Side-chain substitutions in a minibinder against the DnaJ J domain

The starting design was an 84-residue helical minibinder modelled against the J domain of the chaperone protein DnaJ from Shouchella clausii.

Target sequence: DYYEVLGVDRNASVEEVKKAYRKLARKYHPDVNKEEDAEAKFKEVKEAYDTLSDPQKKARYDQFG

Starting design: SEEFRKLRREIRRLFDASFDAESAEQFEKIARSLERVERRLARLEREYGPDNEEVEILRNRFEIAKIIYRIEFEDYLEKERKAQ

Computed backbone of the complex, before any changes:
């Protein structure tokens, strides 16, 4: 669930999605986050942002998700 | 290889620099560097294939750095507009 990945409400504005992504990208960067799955988590945060920050992609995700 | 290591460091530097930038000149320098990294990464992708593990890691990190640059630059422009 991309909303859970970013820690934002389903009704979050694009600005809230941006703020969440900015914070998580910095926190989970693999140079800082040394967990075994760090690279995968970093990619997952990006995928969530790519989808939820674009109205067309968000609408499709919310419909078919 | 030394090229992969150098490119990884440059991508991290640009990721960090985007958060620290405070002027149009700084953002412009970062943008030019991102363009150079794109060209270097594209060459490595052609040489080693896009499925190469190190190339995939570099591409993912670079795409994230580009997203952060855009977010920080847009935030900078908004702050400049409000200061007027």
């Amino acid at each position: 669930d991309y909303y859970e990945v970013l820690g934002v409400d389903r009704n979050a504005s694009v600005e809230e999605v941006k703020k969440a992504y900015r914070k998580l990208a910095r926190k989970y960067h693999p140079d800082v986050n040394k967990e075994e799955d760090a690279e995968a988590k970093f990619k997952e945060v990006k995928e969530a942002y790519d989808t939820l920050s674009d109205p067309q992609k968000k609408a499709r995700y919310d419909q078919f998700g | 290889s030394e090229e992969f290591r150098k490119l990884r460091r440059e991508i991290r530097r640009l990721f960090d620099a985007s958060f620290d930038a405070e002027s149009a000149e700084q953002f412009e320098k970062i943008a030019r560097s991102l363009e150079r990294v794109e060209r270097r990464l594209a060459r490595l992708e052609r040489e080693y294939g896009p499925d190469n593990e190190e190339v995939e890691i570099l591409r993912n990190r670079f795409e994230i750095a580009k997203i952060i640059y855009r977010i920080e630059f847009e935030d900078y422009l908004e702050k400049e507009r409000k200061a007027q």

All structures and binding effects described here were computed, and however plausible, none was measured.

In binder helix 1, Arg12, Phe15 and Phe19 covered the target from Arg22 to the loop bearing His29 and Asp31. In helix 3, Ile64, Ile67, Ile68 and Ile71 lay along a patch that included target Tyr21, Phe42 and Tyr49, flanked by salt bridges from binder Arg61, Glu72 and Glu74. Each design was made from, and compared with, the best so far, termed the incumbent.

1. The first design changed Asn60 to Leu in helix 3, where the asparagine had rested against target Lys43. Predicted binding was improved, and this design became the incumbent. Leucine kept that contact and also reached target Phe42. Covering an aromatic ring with a nonpolar side chain probably outweighed the loss of the salt bridge between binder Arg61 and target Glu39.

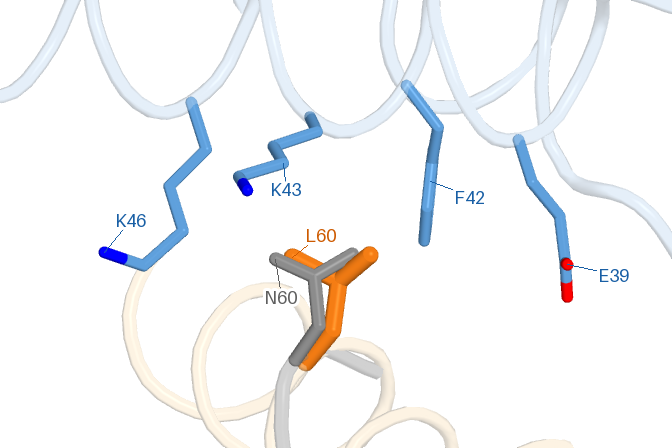
Asn60 to Leu beside target Glu39, Phe42, Lys43 and Lys46, with the old side chain gray, the new one orange and target residues blue. Each close-up shows one of several predicted models, with close polar atoms joined by dashes; only those that persist from model to model count as bonds in the text.

2. Arg12 to Leu replaced a helix 1 residue that lay against target His29 and formed a salt bridge with Asp31. Computed binding went down sharply, and the substitution was discarded. Leucine touched only Asp31, whose charge it could not balance, so the lost ion pair was a likely cause in this background.

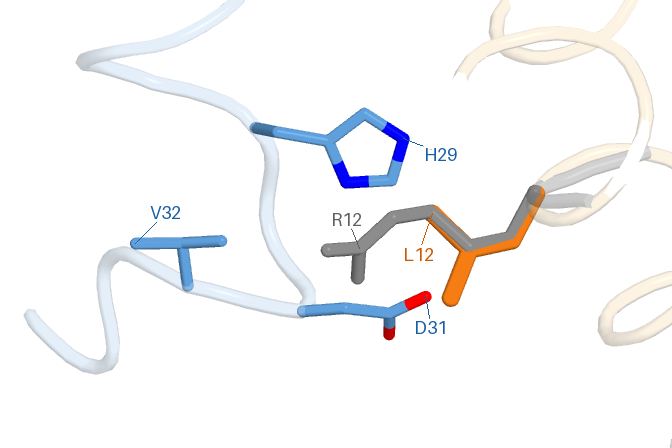
Arg12 to Leu with target His29, Asp31 and Val32.

3. Ile57, in helix 3 and in contact with target Glu39, was changed to His. Predicted binding was essentially unchanged, and Ile57 stayed. Histidine added a hydrogen bond to Glu39, but such a bond may gain little over those the glutamate can make with water.

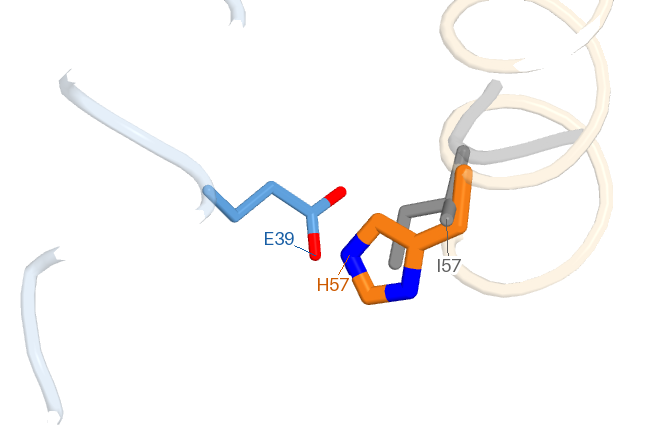
Ile57 to His with target Glu39.

4. This design combined Leu60 to Lys with Ile67 to Phe in helix 3. The leucine had touched target Phe42 and Lys43, and the isoleucine Tyr21, Lys46 and Tyr49. Predicted affinity was far lower, and neither was kept. Lys60 left its predecessor's partners for a salt bridge with Glu39, while Phe67 lost Tyr49 and met Asp50. Binder Glu63 and Ile64 also lost contact with target Lys46. Poorer central packing may explain the result, though neither substitution could be blamed individually.

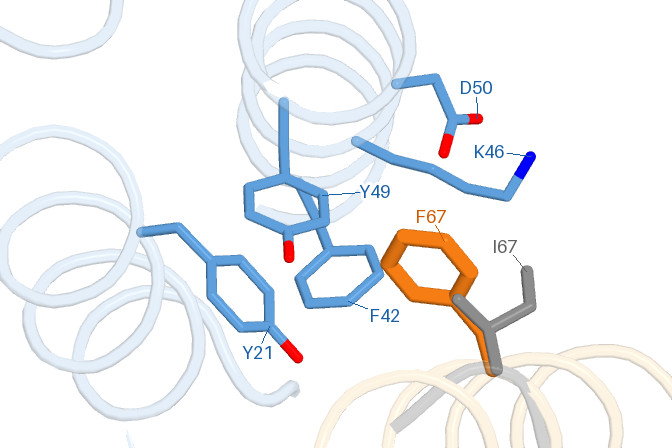
Ile67 to Phe, with the old binder laid onto the new pose, among target Tyr21, Phe42, Lys46, Tyr49 and Asp50.

5. Glu72 to Ser shortened a helix 3 side chain that had formed a salt bridge with target Arg22. The substitution was predicted to be tolerated, without enough benefit to be adopted. Serine hydrogen-bonded to Arg22, and binder Ile68 now touched that arginine too, which perhaps made up for the missing charge.

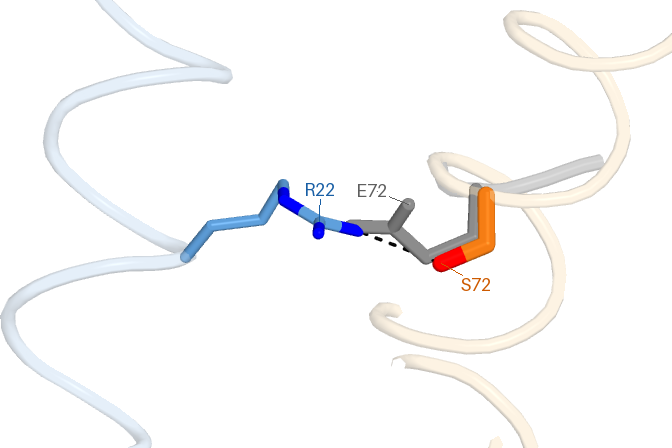
Glu72 to Ser with target Arg22.

6. Ile71 to Met altered the helix 3 residue seated against target Lys18, Tyr21 and Tyr49. It was predicted to impair binding, so isoleucine remained. Methionine kept these partners and added Arg22, leaving no obvious explanation in the contacts. Its flexible chain may cost more to immobilize than branched isoleucine.

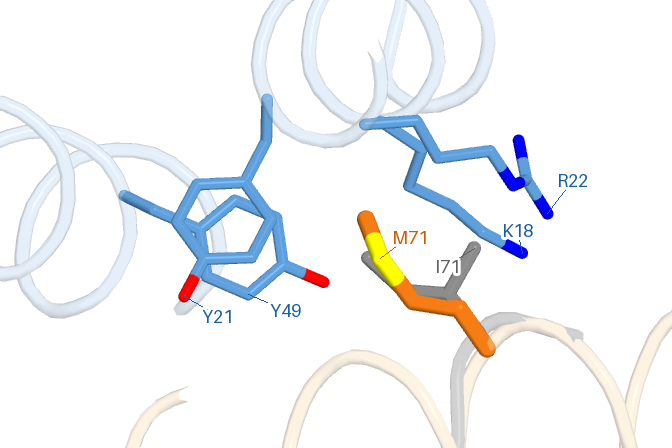
Ile71 to Met with target Lys18, Tyr21, Arg22 and Tyr49.

7. Ile67 to Asp placed a carboxylate where isoleucine had touched target Tyr21, Lys46 and Tyr49. Computed binding went up substantially, giving a new incumbent. Aspartate stayed against both tyrosines, hydrogen-bonded to Tyr21 and formed a salt bridge with Lys46, while binder Arg61 regained its pairing with target Glu39. A tyrosine hydroxyl and a lysine amine suit a short acidic partner, and satisfying them apparently outweighed the like charge of nearby target Asp50.

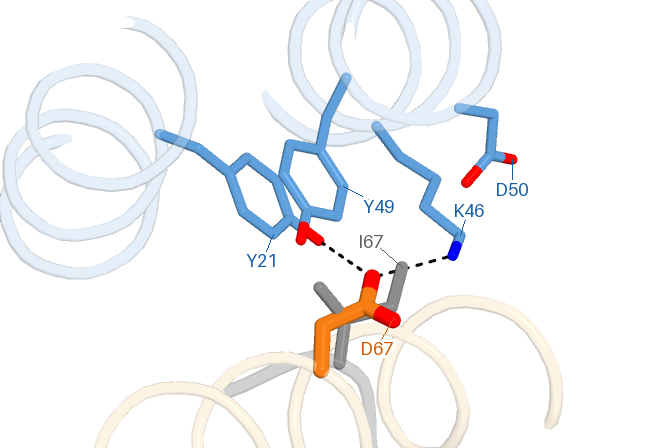
Ile67 to Asp with target Tyr21, Lys46, Tyr49 and Asp50.

8. Phe19 to Tyr in helix 1 was paired with Ile64 to Val in helix 3. The phenylalanine had lain against target Arg22 and Arg26, and the isoleucine against Phe42 and Lys46. The pair was predicted to be advantageous, and both were carried forward. Each kept its partners, and Tyr19 added a hydrogen bond to the backbone of Arg22. Binder Ile68 recovered contact with target Tyr21, although Arg12 lost target His29 and Arg61 lost Glu39. The hydrogen bond or a closer fit around the smaller valine could have helped, but their effects were not separated.

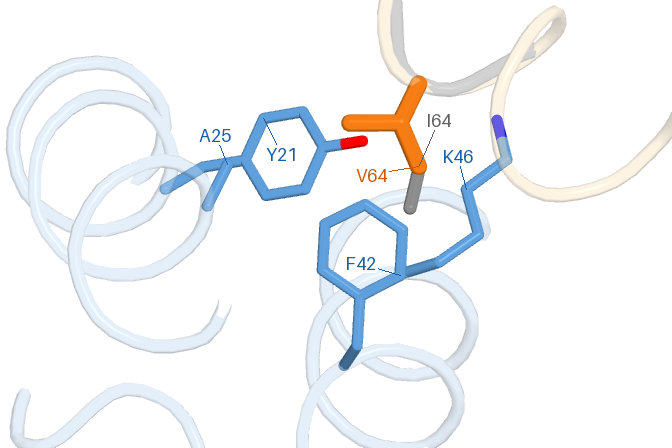
Ile64 to Val with target Tyr21, Ala25, Phe42 and Lys46.

9. Glu63 to Gly and Asp75 to Lys were introduced together in helix 3. The glutamate had only grazed target Lys46, and the aspartate had no lasting partner. Predicted affinity was about the same, and the incumbent stood. Gly63 remained marginal, and Lys75 brought a like charge near target Arg22, suggesting that both positions were too peripheral to matter much.

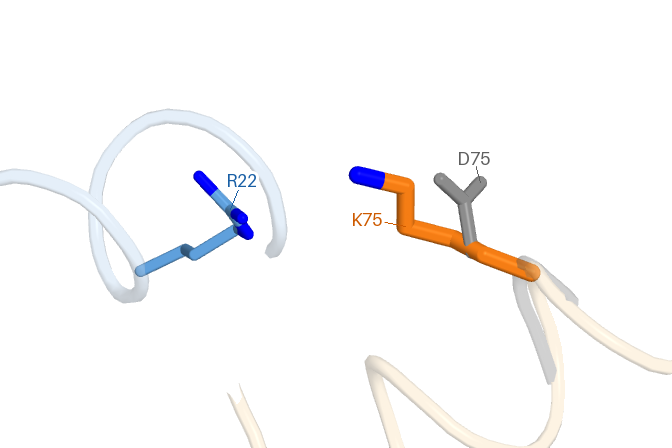
Asp75 to Lys with target Arg22.

10. Ser23 to Thr changed a binder loop residue that made no persistent contact with the target. Computed binding hardly moved, and serine was retained. Threonine also stayed clear of the target, presumably leaving its extra methyl group nothing to cover.

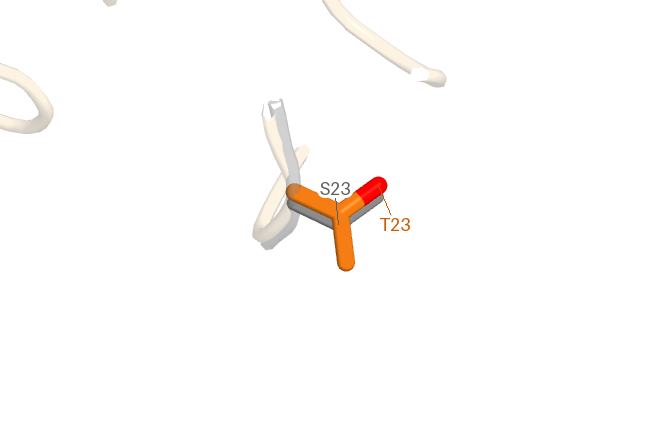
Ser23 to Thr, with no target residue close enough to be drawn.

11. Arg12 to Leu was revisited in the current incumbent, where the arginine held only its salt bridge with target Asp31. This time the substitution was predicted to be tolerated, though it was not adopted. Leucine settled against His29 and Val32, binder Arg8 took over the salt bridge with Asp31, and binder Asp16 paired with target Arg26. This compensation, absent in design 2, probably explained the difference.

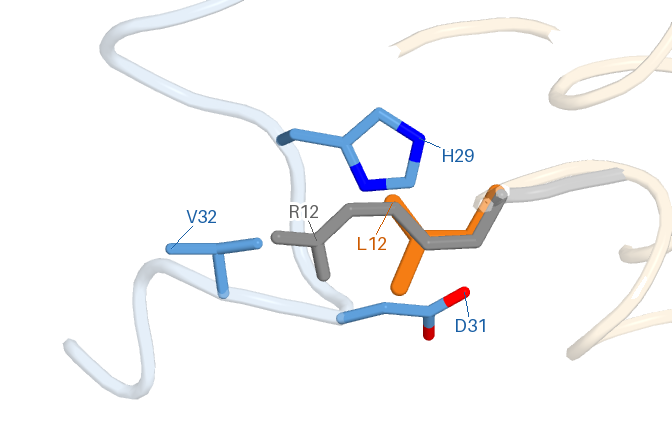
Arg12 to Leu with target His29, Asp31 and Val32.

12. Tyr19 to Glu removed the ring that lay against target Arg22 and Arg26, along with its hydrogen bond to the Arg22 backbone. Predicted binding was effectively unchanged, and tyrosine stayed. Glutamate formed a salt bridge with Arg26, suggesting that charge pairing could stand in for aromatic packing on this basic surface.

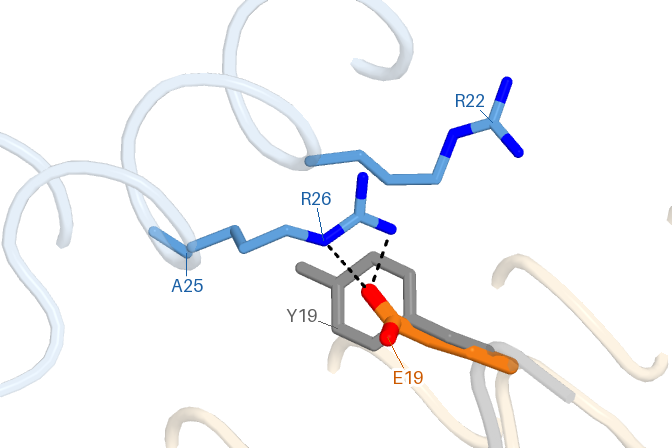
Tyr19 to Glu with target Arg22, Ala25 and Arg26.

13. Arg12 to Leu was combined with Glu63 to Gly, giving up a salt bridge with target Asp31 and a glancing contact with Lys46. Computed binding stayed level, so neither was kept. As in design 11, Leu12 met His29 and Val32, while binder Arg8 and Asp16 paired with target Asp31 and Arg26, again the probable compensation.

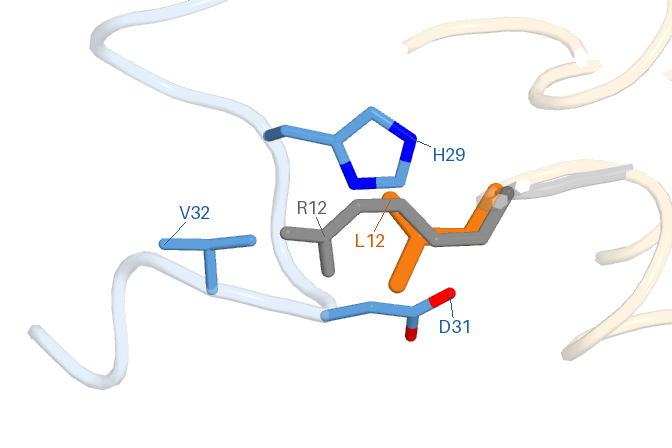
Arg12 to Leu with target His29, Asp31 and Val32.

14. Ser23 to Thr was joined with Asp75 to Lys, neither original residue having a stable target contact. The incumbent remained, as predicted affinity was similar. Thr23 found no partner, and Lys75 again approached target Arg22, where any repulsion was apparently weak.

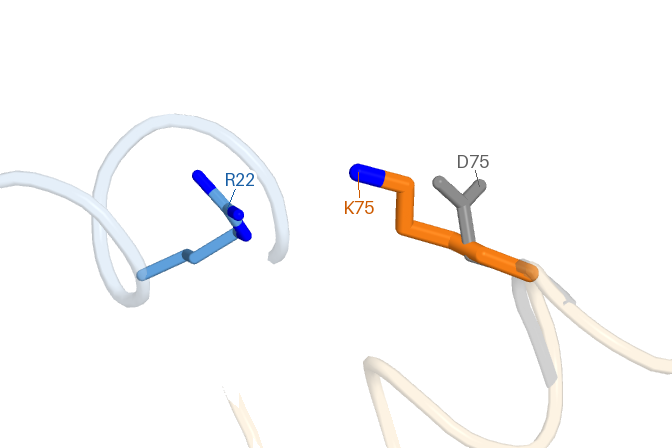
Asp75 to Lys with target Arg22.

15. This design changed Asp20 to Glu in helix 1 and Lys66 to Glu in helix 3. The aspartate had brushed target Arg26, while the lysine had no regular partner. The pair was predicted to be neutral and was set aside. Neither glutamate engaged the target consistently, which probably explained the lack of effect.

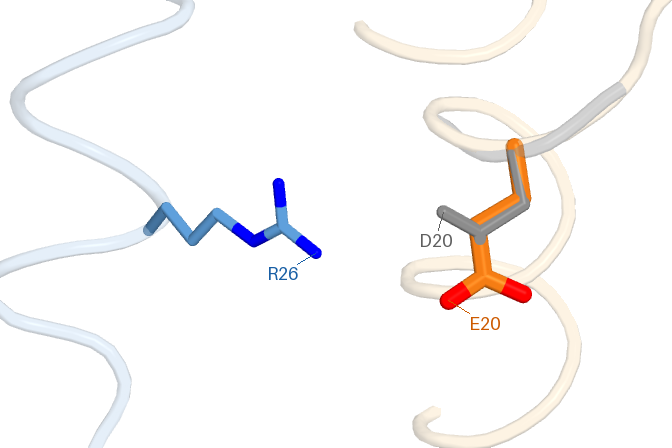
Asp20 to Glu with target Arg26.

16. Phe4 to Met, at a helix 1 position without sustained target contact, accompanied Glu63 to Gly at the fringe of target Lys46. Predicted binding was again unchanged, and the incumbent was retained. Neither new residue gained a partner. Binder Leu60 and Arg61 engaged target Glu39, and Arg12 regained target His29, with no evident benefit.

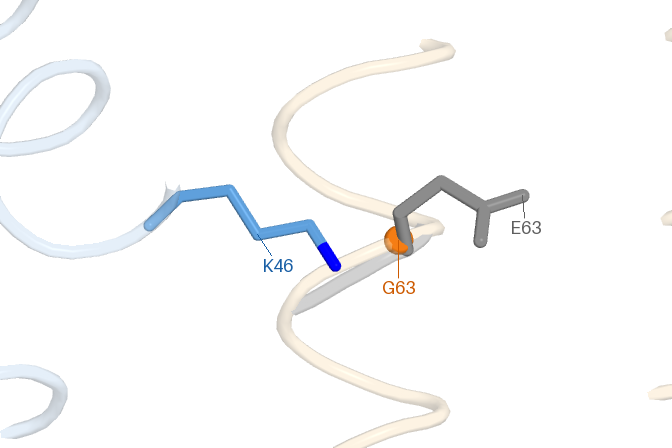
Glu63 to Gly with target Lys46.

Design 8 was the best overall, carrying Phe19 to Tyr, Asn60 to Leu, Ile64 to Val and Ile67 to Asp. Its interface was modelled with confidence, and its predicted affinity was far higher than that of the starting design.

Final design: SEEFRKLRREIRRLFDASYDAESAEQFEKIARSLERVERRLARLEREYGPDNEEVEILRLRFEVAKDIYRIEFEDYLEKERKAQ

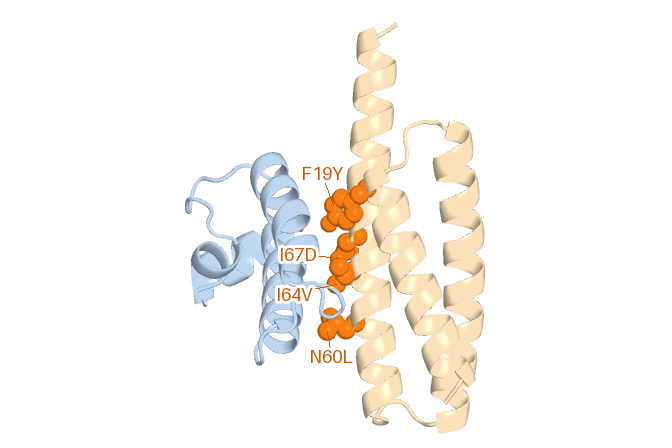
The final complex, with the target pale blue, the binder pale orange and side chains differing from the start as orange spheres.

The predictions favored a helix 3 face combining aliphatic packing with a well-placed acid. Aspartate at binder position 67, meeting target Tyr21 and Lys46, gave the largest predicted gain. Around it, the preferred residues were Leu60 and Val64 over target Phe42, and Ile71 against Tyr21 and Tyr49, though valine was adopted only together with Tyr19. Binder Phe15, Arg61, Ile68 and Glu74 also carried the modelled interface but were never varied.

At the edges, the predictions favored a positive partner for target Asp31, whether binder Arg12 or Arg8. They accepted tyrosine or glutamate at binder position 19 and glutamate or serine at 72, facing the target's arginines, and were indifferent to the substitutions tried at 4, 20, 23, 57, 63, 66 and 75. They argued against methionine at 71, against combining Lys60 with Phe67, and against removing Arg12 when no neighbour takes over its salt bridge.